Substitutions in a nanobody directed at the enamine deaminase RidA

Target, RidA from Actinomycetes (possibly one domain of the protein): MTSTGERRFEVFGFDVPWEHAVGYSQGLRTGDLVKVSGQLSHDLDGNVLHAGNFPAQLEATLGNLDRVLSNFGAHRSDVVEVNVYIVDLRANFDAAVAGLKWYFDDHRPTNTTVGVTALAFPQQLVEVAATAILPTQP

Starting binder, a 117-residue nanobody (VHH): EVQLVESGGGLVQTGGSLRLSCTASGSISDFPGMGWYRQVPGTQYELVAGIGFIGSTRYEDSVKGRFTISRDNAKNTLYLQMNSLKPEDTGMYYCAGQSFESGGKSWGQGTQVTVSS

Folding the sequences together gives this model.
């Protein structure tokens, strides 16, 4: 079997329960491309944190994004695209903008931000997915 | 709207310590992020240390292990403890807070830090 000889993709997970139940990776790298699945405000045991508190959920979500990026040697400045999904976008838009500007500082990736009716967990207010490109070797 | 006022800068010898303070006219717990920026002569501003809404910290690589950011919400004050100072740490240090409204930053007027060899 050819798949036993060489891996096509490098993958990463937190080993939280839903990764196996749903069947996905938190992050995946192929060559210089890093894809990060939508992150949320969970701890390492898989508990969703900061119910009812959008700014806190966003910060915790972006902390998990950092963890996935760091596993692949990527930095937030290597992010080229961010996708943001927000429950009650009208109420949370200014907080989302503020938190993302704090996180990216002077780095400006492409951004799609949309409102959604629900996310995977009832208490979840925000989800952030990302694509990063690792620096090209000389 | 929110005013930020820095203090604690000064002249110090290599290896010395300083503690910078930044006092806000409003609640600092309402910022999604606050931090200390510095401008080294001939360079652009850089984030030296930051602290997020839930207390997540980050540091510029050259100051890790030497500088510590903290805040006291009861006093509306952000701190930067600067240890083992080097001449390259010389610069104007600014307190800044990321505003929830409009996504802009509030900036202080700065405090000078000068590290003599």

The site is mostly helical. It includes target residues Pro55, Ala56, Glu59 and Ala60, Arg76, and a stretch from Asp94 to Tyr103, with His50 and Asp105 in adjoining loops. All structures and outcomes here are computed, and however plausible the binding effects look, none has been measured. Numbering is sequential along each chain and follows no antibody scheme. Substitutions are always in the binder, and each design is made from and compared with the template, the best design up to that point.

The first design is p.Gly50Ala, in CDR2, where the glycine only grazes target Trp102. Relative to the template, the substitution is predicted to make the nanobody a much poorer binder of RidA. No reliable pose emerges, so there are no new contacts to read. One inference is that the space beside the tryptophan has no room for even a methyl group. The starting sequence remains the template.

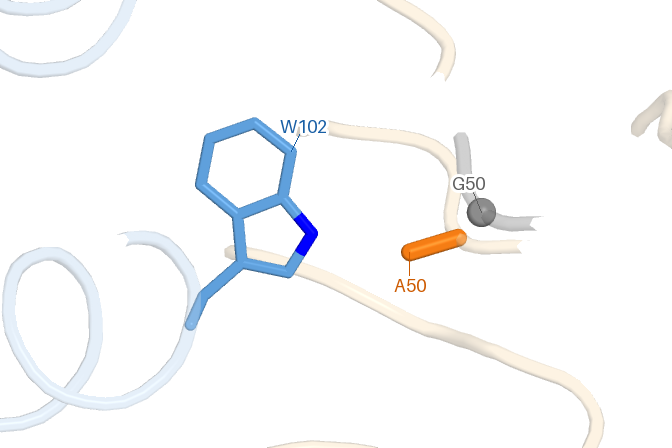
Close-up of p.Gly50Ala with target Trp102, showing the old side chain in gray, the new one in orange and target residues in blue. These views use one predicted model apiece and draw its polar contacts as dashes; the discussion ignores those that don't recur across predictions.

In CDR3, p.Lys105Arg replaces a lysine that forms a salt bridge with target Asp105. With this substitution, the modelled complex seems far more loosely bound, and the binder cannot be placed with confidence. Arginine keeps the positive charge, so charge alone does not account for the result. Its broad, flat guanidinium group may fit badly where the compact amine of lysine sits. Lys105 stays.

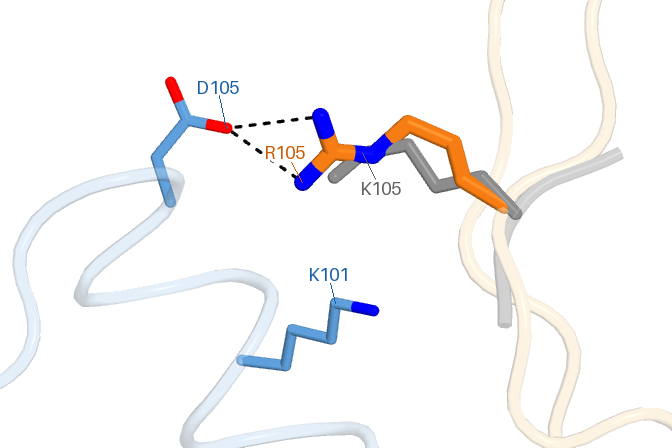
Close-up of p.Lys105Arg with target Lys101 and Asp105.

The design p.Phe53Tyr/p.Gln98Val alters two loops. Phe53 in CDR2 lies against target Pro55 and Ala56 and makes a backbone hydrogen bond to Glu59, while Gln98 in CDR3 rests on target Trp102. With both substitutions in place, predicted binding is much stronger than for the template. Tyr53 keeps the contacts of the phenylalanine, and Val98 meets target Ala98 and Lys101 as well as Trp102. Elsewhere, binder Pro32 gains contact with target Gly99, and framework Tyr37 packs against target Asp105, its hydrogen-bond partner from the start. A compact hydrophobic side chain plausibly suits this helix face better than a polar amide, but neither substitution is tested alone, so the gain belongs to the pair. This design becomes the template.

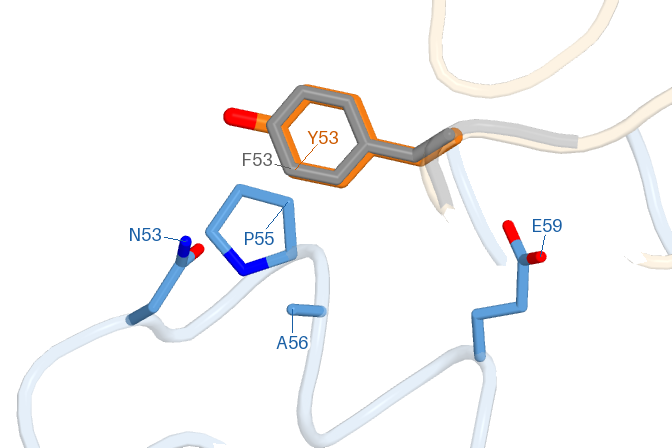
Close-up of p.Phe53Tyr with target Asn53, Pro55, Ala56 and Glu59.

Next is p.Tyr53Val/p.Phe100Leu. Tyr53 covers target Pro55 and Ala56, and Phe100 in CDR3 sits between target Pro55 and Ala95. Relative to the template, the pair makes the nanobody a poorer binder in the prediction. Val53 keeps Pro55 and the backbone bond to Glu59 but no longer reaches Ala56. Leu100 leaves both of the phenylalanine's partners and lies against target Asp94. The smaller aliphatic groups probably cover this nonpolar patch less well than rings do, although the share of each is unknown. Both aromatic residues are retained.

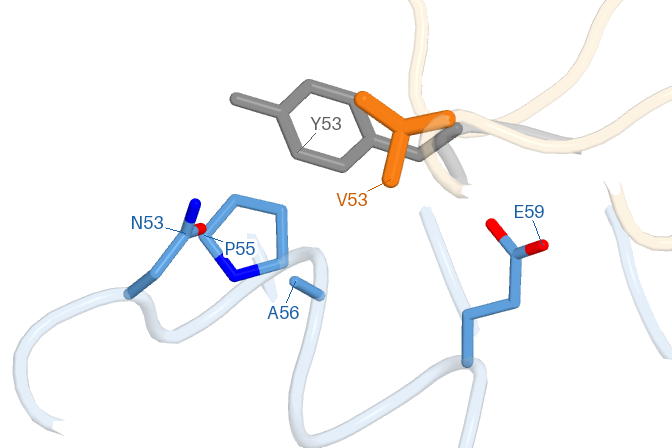
Close-up of p.Tyr53Val with target Asn53, Pro55, Ala56 and Glu59.

Both substitutions in p.Gly52Tyr/p.Ile54Glu fall in CDR2. Gly52 has only glancing contact with target Glu59 and Trp102. Ile54 nestles among target His50, Ala56, Glu59 and Ala60, and its backbone hydrogen-bonds to Glu59. With the pair, the computed complex seems far more loosely bound, and it has no dependable pose. Either change could be responsible: tyrosine adds a large ring where there was no side chain, and glutamate brings a negative charge into a largely nonpolar spot beside Glu59. The template is unchanged.

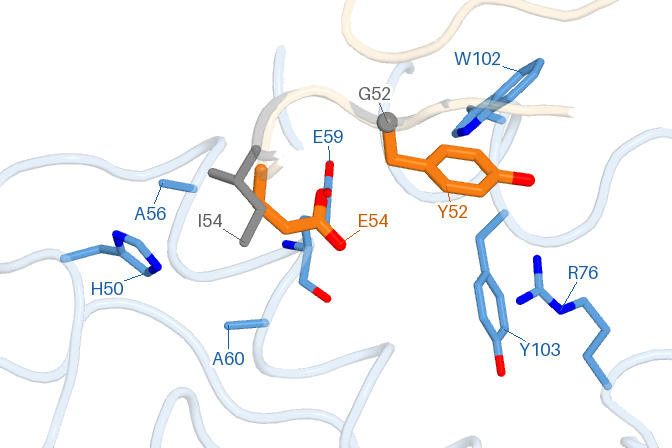
Close-up of p.Gly52Tyr/p.Ile54Glu laid onto the template's pose, with target residues including His50, Ala56, Glu59, Ala60 and Trp102.

The design p.Ile51Met/p.Tyr53Gly changes a CDR2 isoleucine that just brushes target Trp102, together with the tyrosine over target Pro55 and Ala56. With these in place, binding is expected to be weaker than for the template. Met51 is as peripheral as the isoleucine. Gly53 keeps the backbone bond to Glu59 but has no side chain to pack, and nearby binder Gly55 loses its own backbone bond to Glu59. Removing the ring is the likelier cause, perhaps by both uncovering the helix and loosening the loop, though this design cannot separate the two substitutions. Neither is kept.

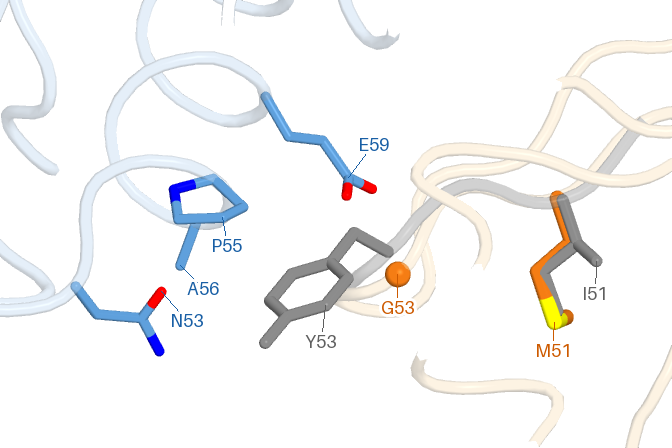
Close-up of p.Ile51Met/p.Tyr53Gly with target Asn53, Pro55, Ala56 and Glu59.

In CDR3, p.Gly103Ala adds a methyl group to a residue whose backbone hydrogen-bonds to target Lys101. Relative to the template, it yields a roughly equivalent binder in the model. Ala103 makes only slight contact with Lys101, and the hydrogen bond is no longer seen. The methyl group appears to be accommodated without net benefit, and the template keeps its glycine.

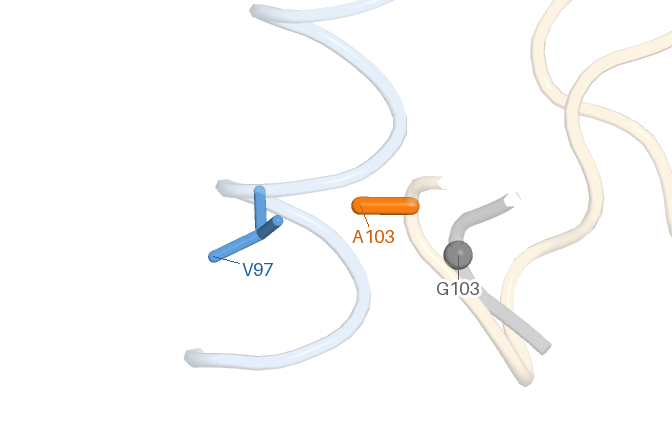
Close-up of p.Gly103Ala with target Val97.

The single substitution p.Ile51Tyr returns to the CDR2 residue that skims target Trp102. With it, the predicted complex seems just as tightly bound. Tyr51 also makes no more than marginal contact with Trp102. The side chain here probably points away from the target, which would explain why a much larger one makes little difference. Ile51 stays in the template.

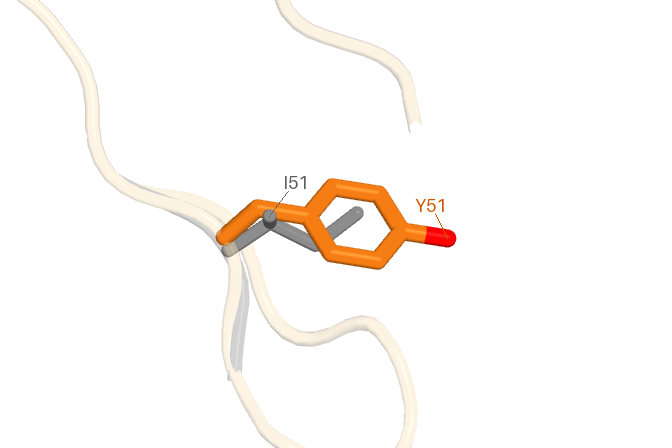
Close-up of p.Ile51Tyr, with no target residue near enough to be drawn.

In p.Tyr53Asp/p.Ser56Gly, the first substitution replaces the ring on target Pro55 and Ala56. The second replaces a CDR2 serine that lies against target Glu59 and hydrogen-bonds to it through both backbone and side chain. With the pair in place, computed binding is much weaker than for the template, and no convincing pose is found. Aspartate puts a negative charge near Glu59, while glycine removes a hydroxyl that bonded to it. Both plausibly undermine the loop's hold on that glutamate, and the design is set aside.

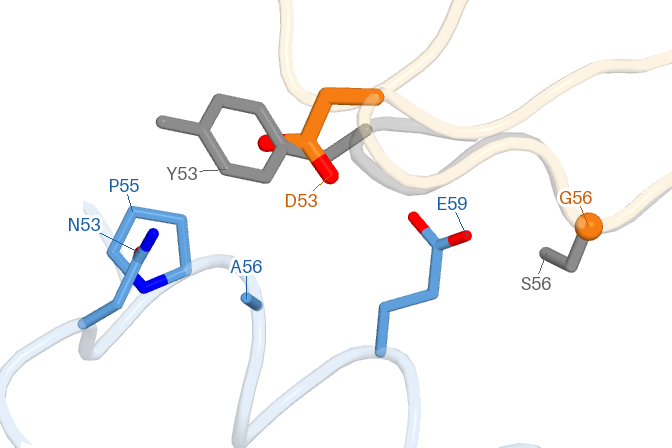
Close-up of p.Tyr53Asp/p.Ser56Gly laid onto the template's pose, with target Asn53, Pro55, Ala56 and Glu59.

The design p.Gly35Asn/p.Arg58Ile spans CDR1 and CDR2. Gly35 is in faint contact with target Trp102. Arg58 lies against target Arg76, despite their like charges, and hydrogen-bonds to the backbone of target Trp102 and Tyr103. Relative to the template, the pair is predicted to give a poorer binder. Asn35 gains a hydrogen bond to Trp102, and Ile58 still touches Arg76 but cannot make the arginine's bonds. Binder Pro32 also loses target Gly99, and binder Val98 loses target Lys101. The lost bonds may be worth more than relief from charge repulsion, or the asparagine may push the surfaces apart. Gly35 and Arg58 remain.

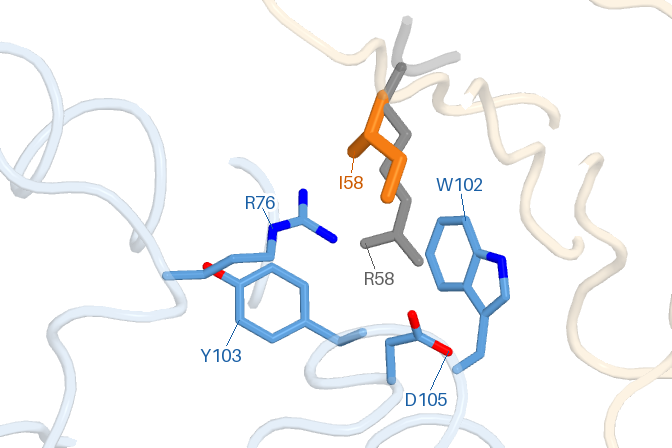
Close-up of p.Arg58Ile with target Arg76, Trp102, Tyr103 and Asp105.

Next, p.Gly52Lys/p.Tyr53Gln changes the glycine at the edge of target Glu59 and Trp102, along with the tyrosine on target Pro55 and Ala56. With these substitutions, the modelled complex seems far more loosely bound, and its pose is uncertain. A lysine might in principle pair with Glu59, but like tyrosine at this position it may simply have no room. Gln53 also gives up the aromatic surface, so the glycine substitution cannot be blamed alone. The template stands.

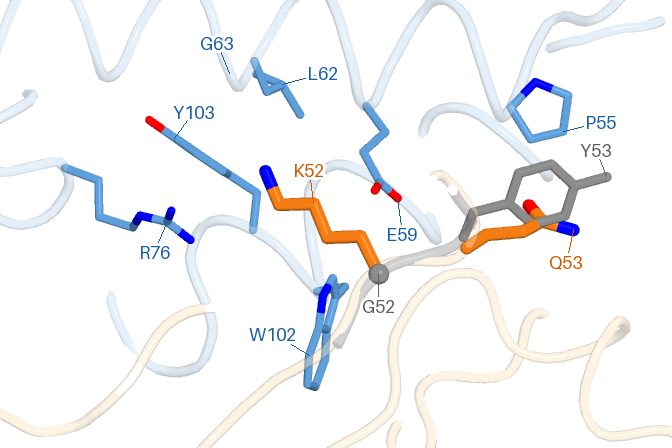
Close-up of p.Gly52Lys/p.Tyr53Gln laid onto the template's pose, with target residues including Pro55, Glu59, Arg76 and Trp102.

The design p.Gly103Ala/p.Gly104Glu replaces adjacent CDR3 glycines. Gly103 makes a backbone hydrogen bond to target Lys101, and Gly104 hardly contacts that lysine. With both in place, predicted binding is stronger than for the template. Glu104 forms a salt bridge with Lys101, and Ala103 keeps the backbone bond while packing against target Val97 and Ala98. Binder Val98 loses its contact with Lys101. Since p.Gly103Ala alone changed little, the glutamate is the likely source of the gain, through charge pairing and perhaps by seating the alanine better. Both substitutions enter the template.

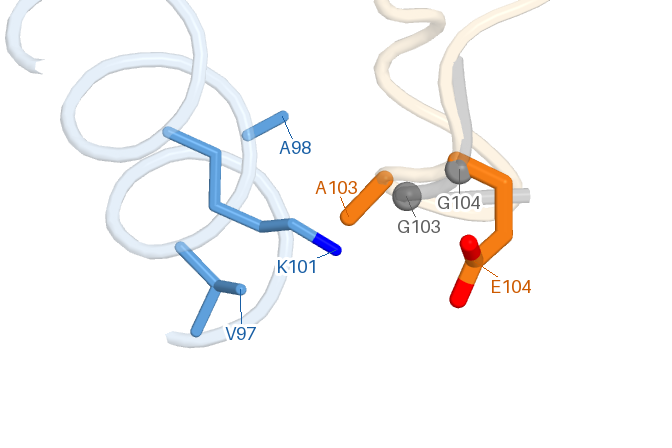
Close-up of p.Gly103Ala/p.Gly104Glu with target Val97, Ala98 and Lys101.

The substitution p.Phe100Tyr adds a hydroxyl to the CDR3 ring that lies on target Pro55 and Ala95. Relative to the template, it is computed to give an equivalent binder. Tyr100 keeps both partners and also touches target Ala98, but forms no hydrogen bond to the target. The ring seems to do the work, with the hydroxyl merely tolerated. Phe100 is kept.

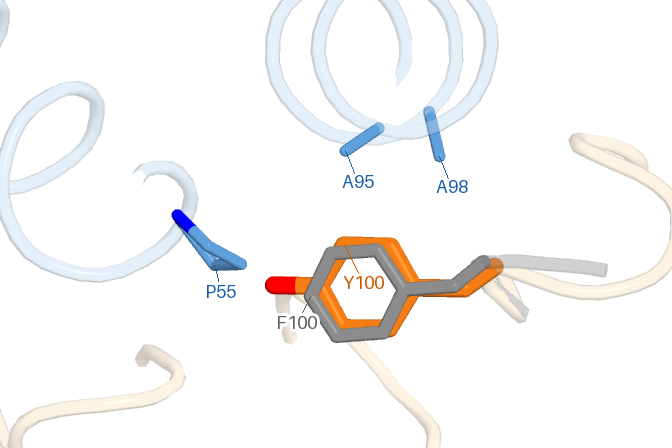
Close-up of p.Phe100Tyr with target Pro55, Ala95 and Ala98.

In CDR1, p.Pro32Ala replaces a proline that presses on target Ala98, Gly99 and Trp102. With this substitution, the predicted complex seems more tightly bound. Ala32 retains only the contact with Ala98, so added packing at this position does not explain the gain. A smaller residue may let the neighboring loops settle more closely on the helix, or losing the proline may relax the CDR1 backbone. This design becomes the template.

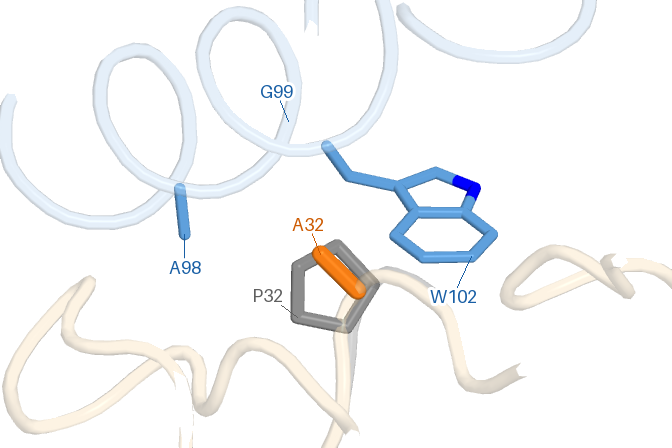
Close-up of p.Pro32Ala with target Ala98, Gly99 and Trp102.

At the same position, p.Ala32Leu enlarges the side chain that touches target Ala98. With it in place, modelled binding is weaker than for the template. Leu32 reaches target Ala98, Gly99 and Trp102, as the proline did, and CDR3 contacts shift. Binder Ala103 gains packing against target Lys101 but loses Val97, binder Val98 loses Trp102, and binder Phe100 loses Ala95. Bulk at position 32 probably holds CDR3 off the helix, which would also fit the preference for alanine over proline. Ala32 stays.

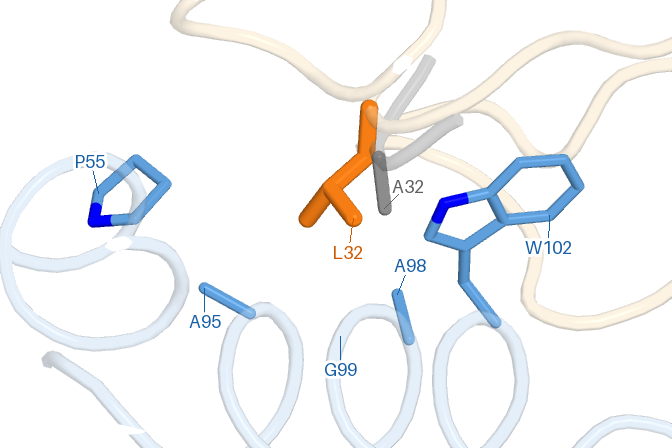
Close-up of p.Ala32Leu with target Pro55, Ala95, Ala98, Gly99 and Trp102.

The best design overall is p.Pro32Ala/p.Phe53Tyr/p.Gln98Val/p.Gly103Ala/p.Gly104Glu. It is predicted to bind much more strongly than the starting nanobody, and its interface is modelled with confidence.

Final sequence: EVQLVESGGGLVQTGGSLRLSCTASGSISDFAGMGWYRQVPGTQYELVAGIGYIGSTRYEDSVKGRFTISRDNAKNTLYLQMNSLKPEDTGMYYCAGVSFESAEKSWGQGTQVTVSS

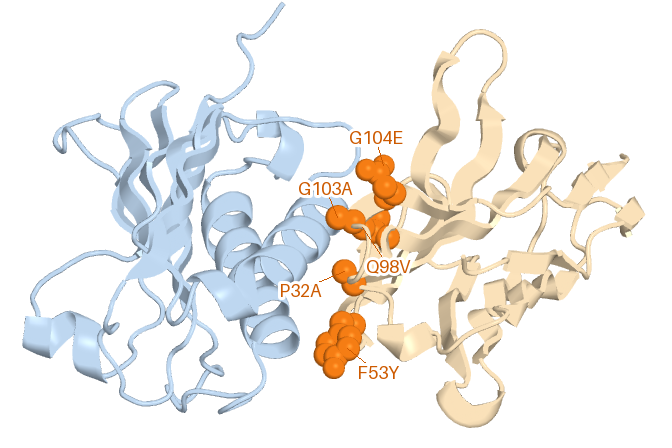
The whole final complex, with the target in pale blue, the binder in pale orange and the side chains that differ from the start as orange spheres.

For this target, the predictions favor a CDR2 that wraps around Glu59, with backbone hydrogen bonds from binder residues 53 to 56, a hydroxyl at Ser56 and a hydrophobic Ile54. They favor aromatic rings at binder positions 53 and 100 over the nonpolar patch around target Pro55, with phenylalanine or tyrosine serving at 100. Against target Ala98 and Trp102 they favor compact nonpolar side chains, namely Ala32 and Val98, with framework Leu47 also resting on the tryptophan. The favored polar anchors are binder Glu104 for target Lys101, binder Lys105 and Tyr37 for target Asp105, and binder Arg58 for the backbone of target Trp102 and Tyr103. Binder position 51 appears tolerant.

The clearest things to avoid in the predictions, each tested alone, are even an alanine at binder position 50, arginine at 105 and leucine at 32. Paired substitutions also argue, less directly, against large residues at 52, nonaromatic residues at 53 or 100, acidic side chains near target Glu59, and removing the hydrogen-bonding groups of binder Ser56 or Arg58.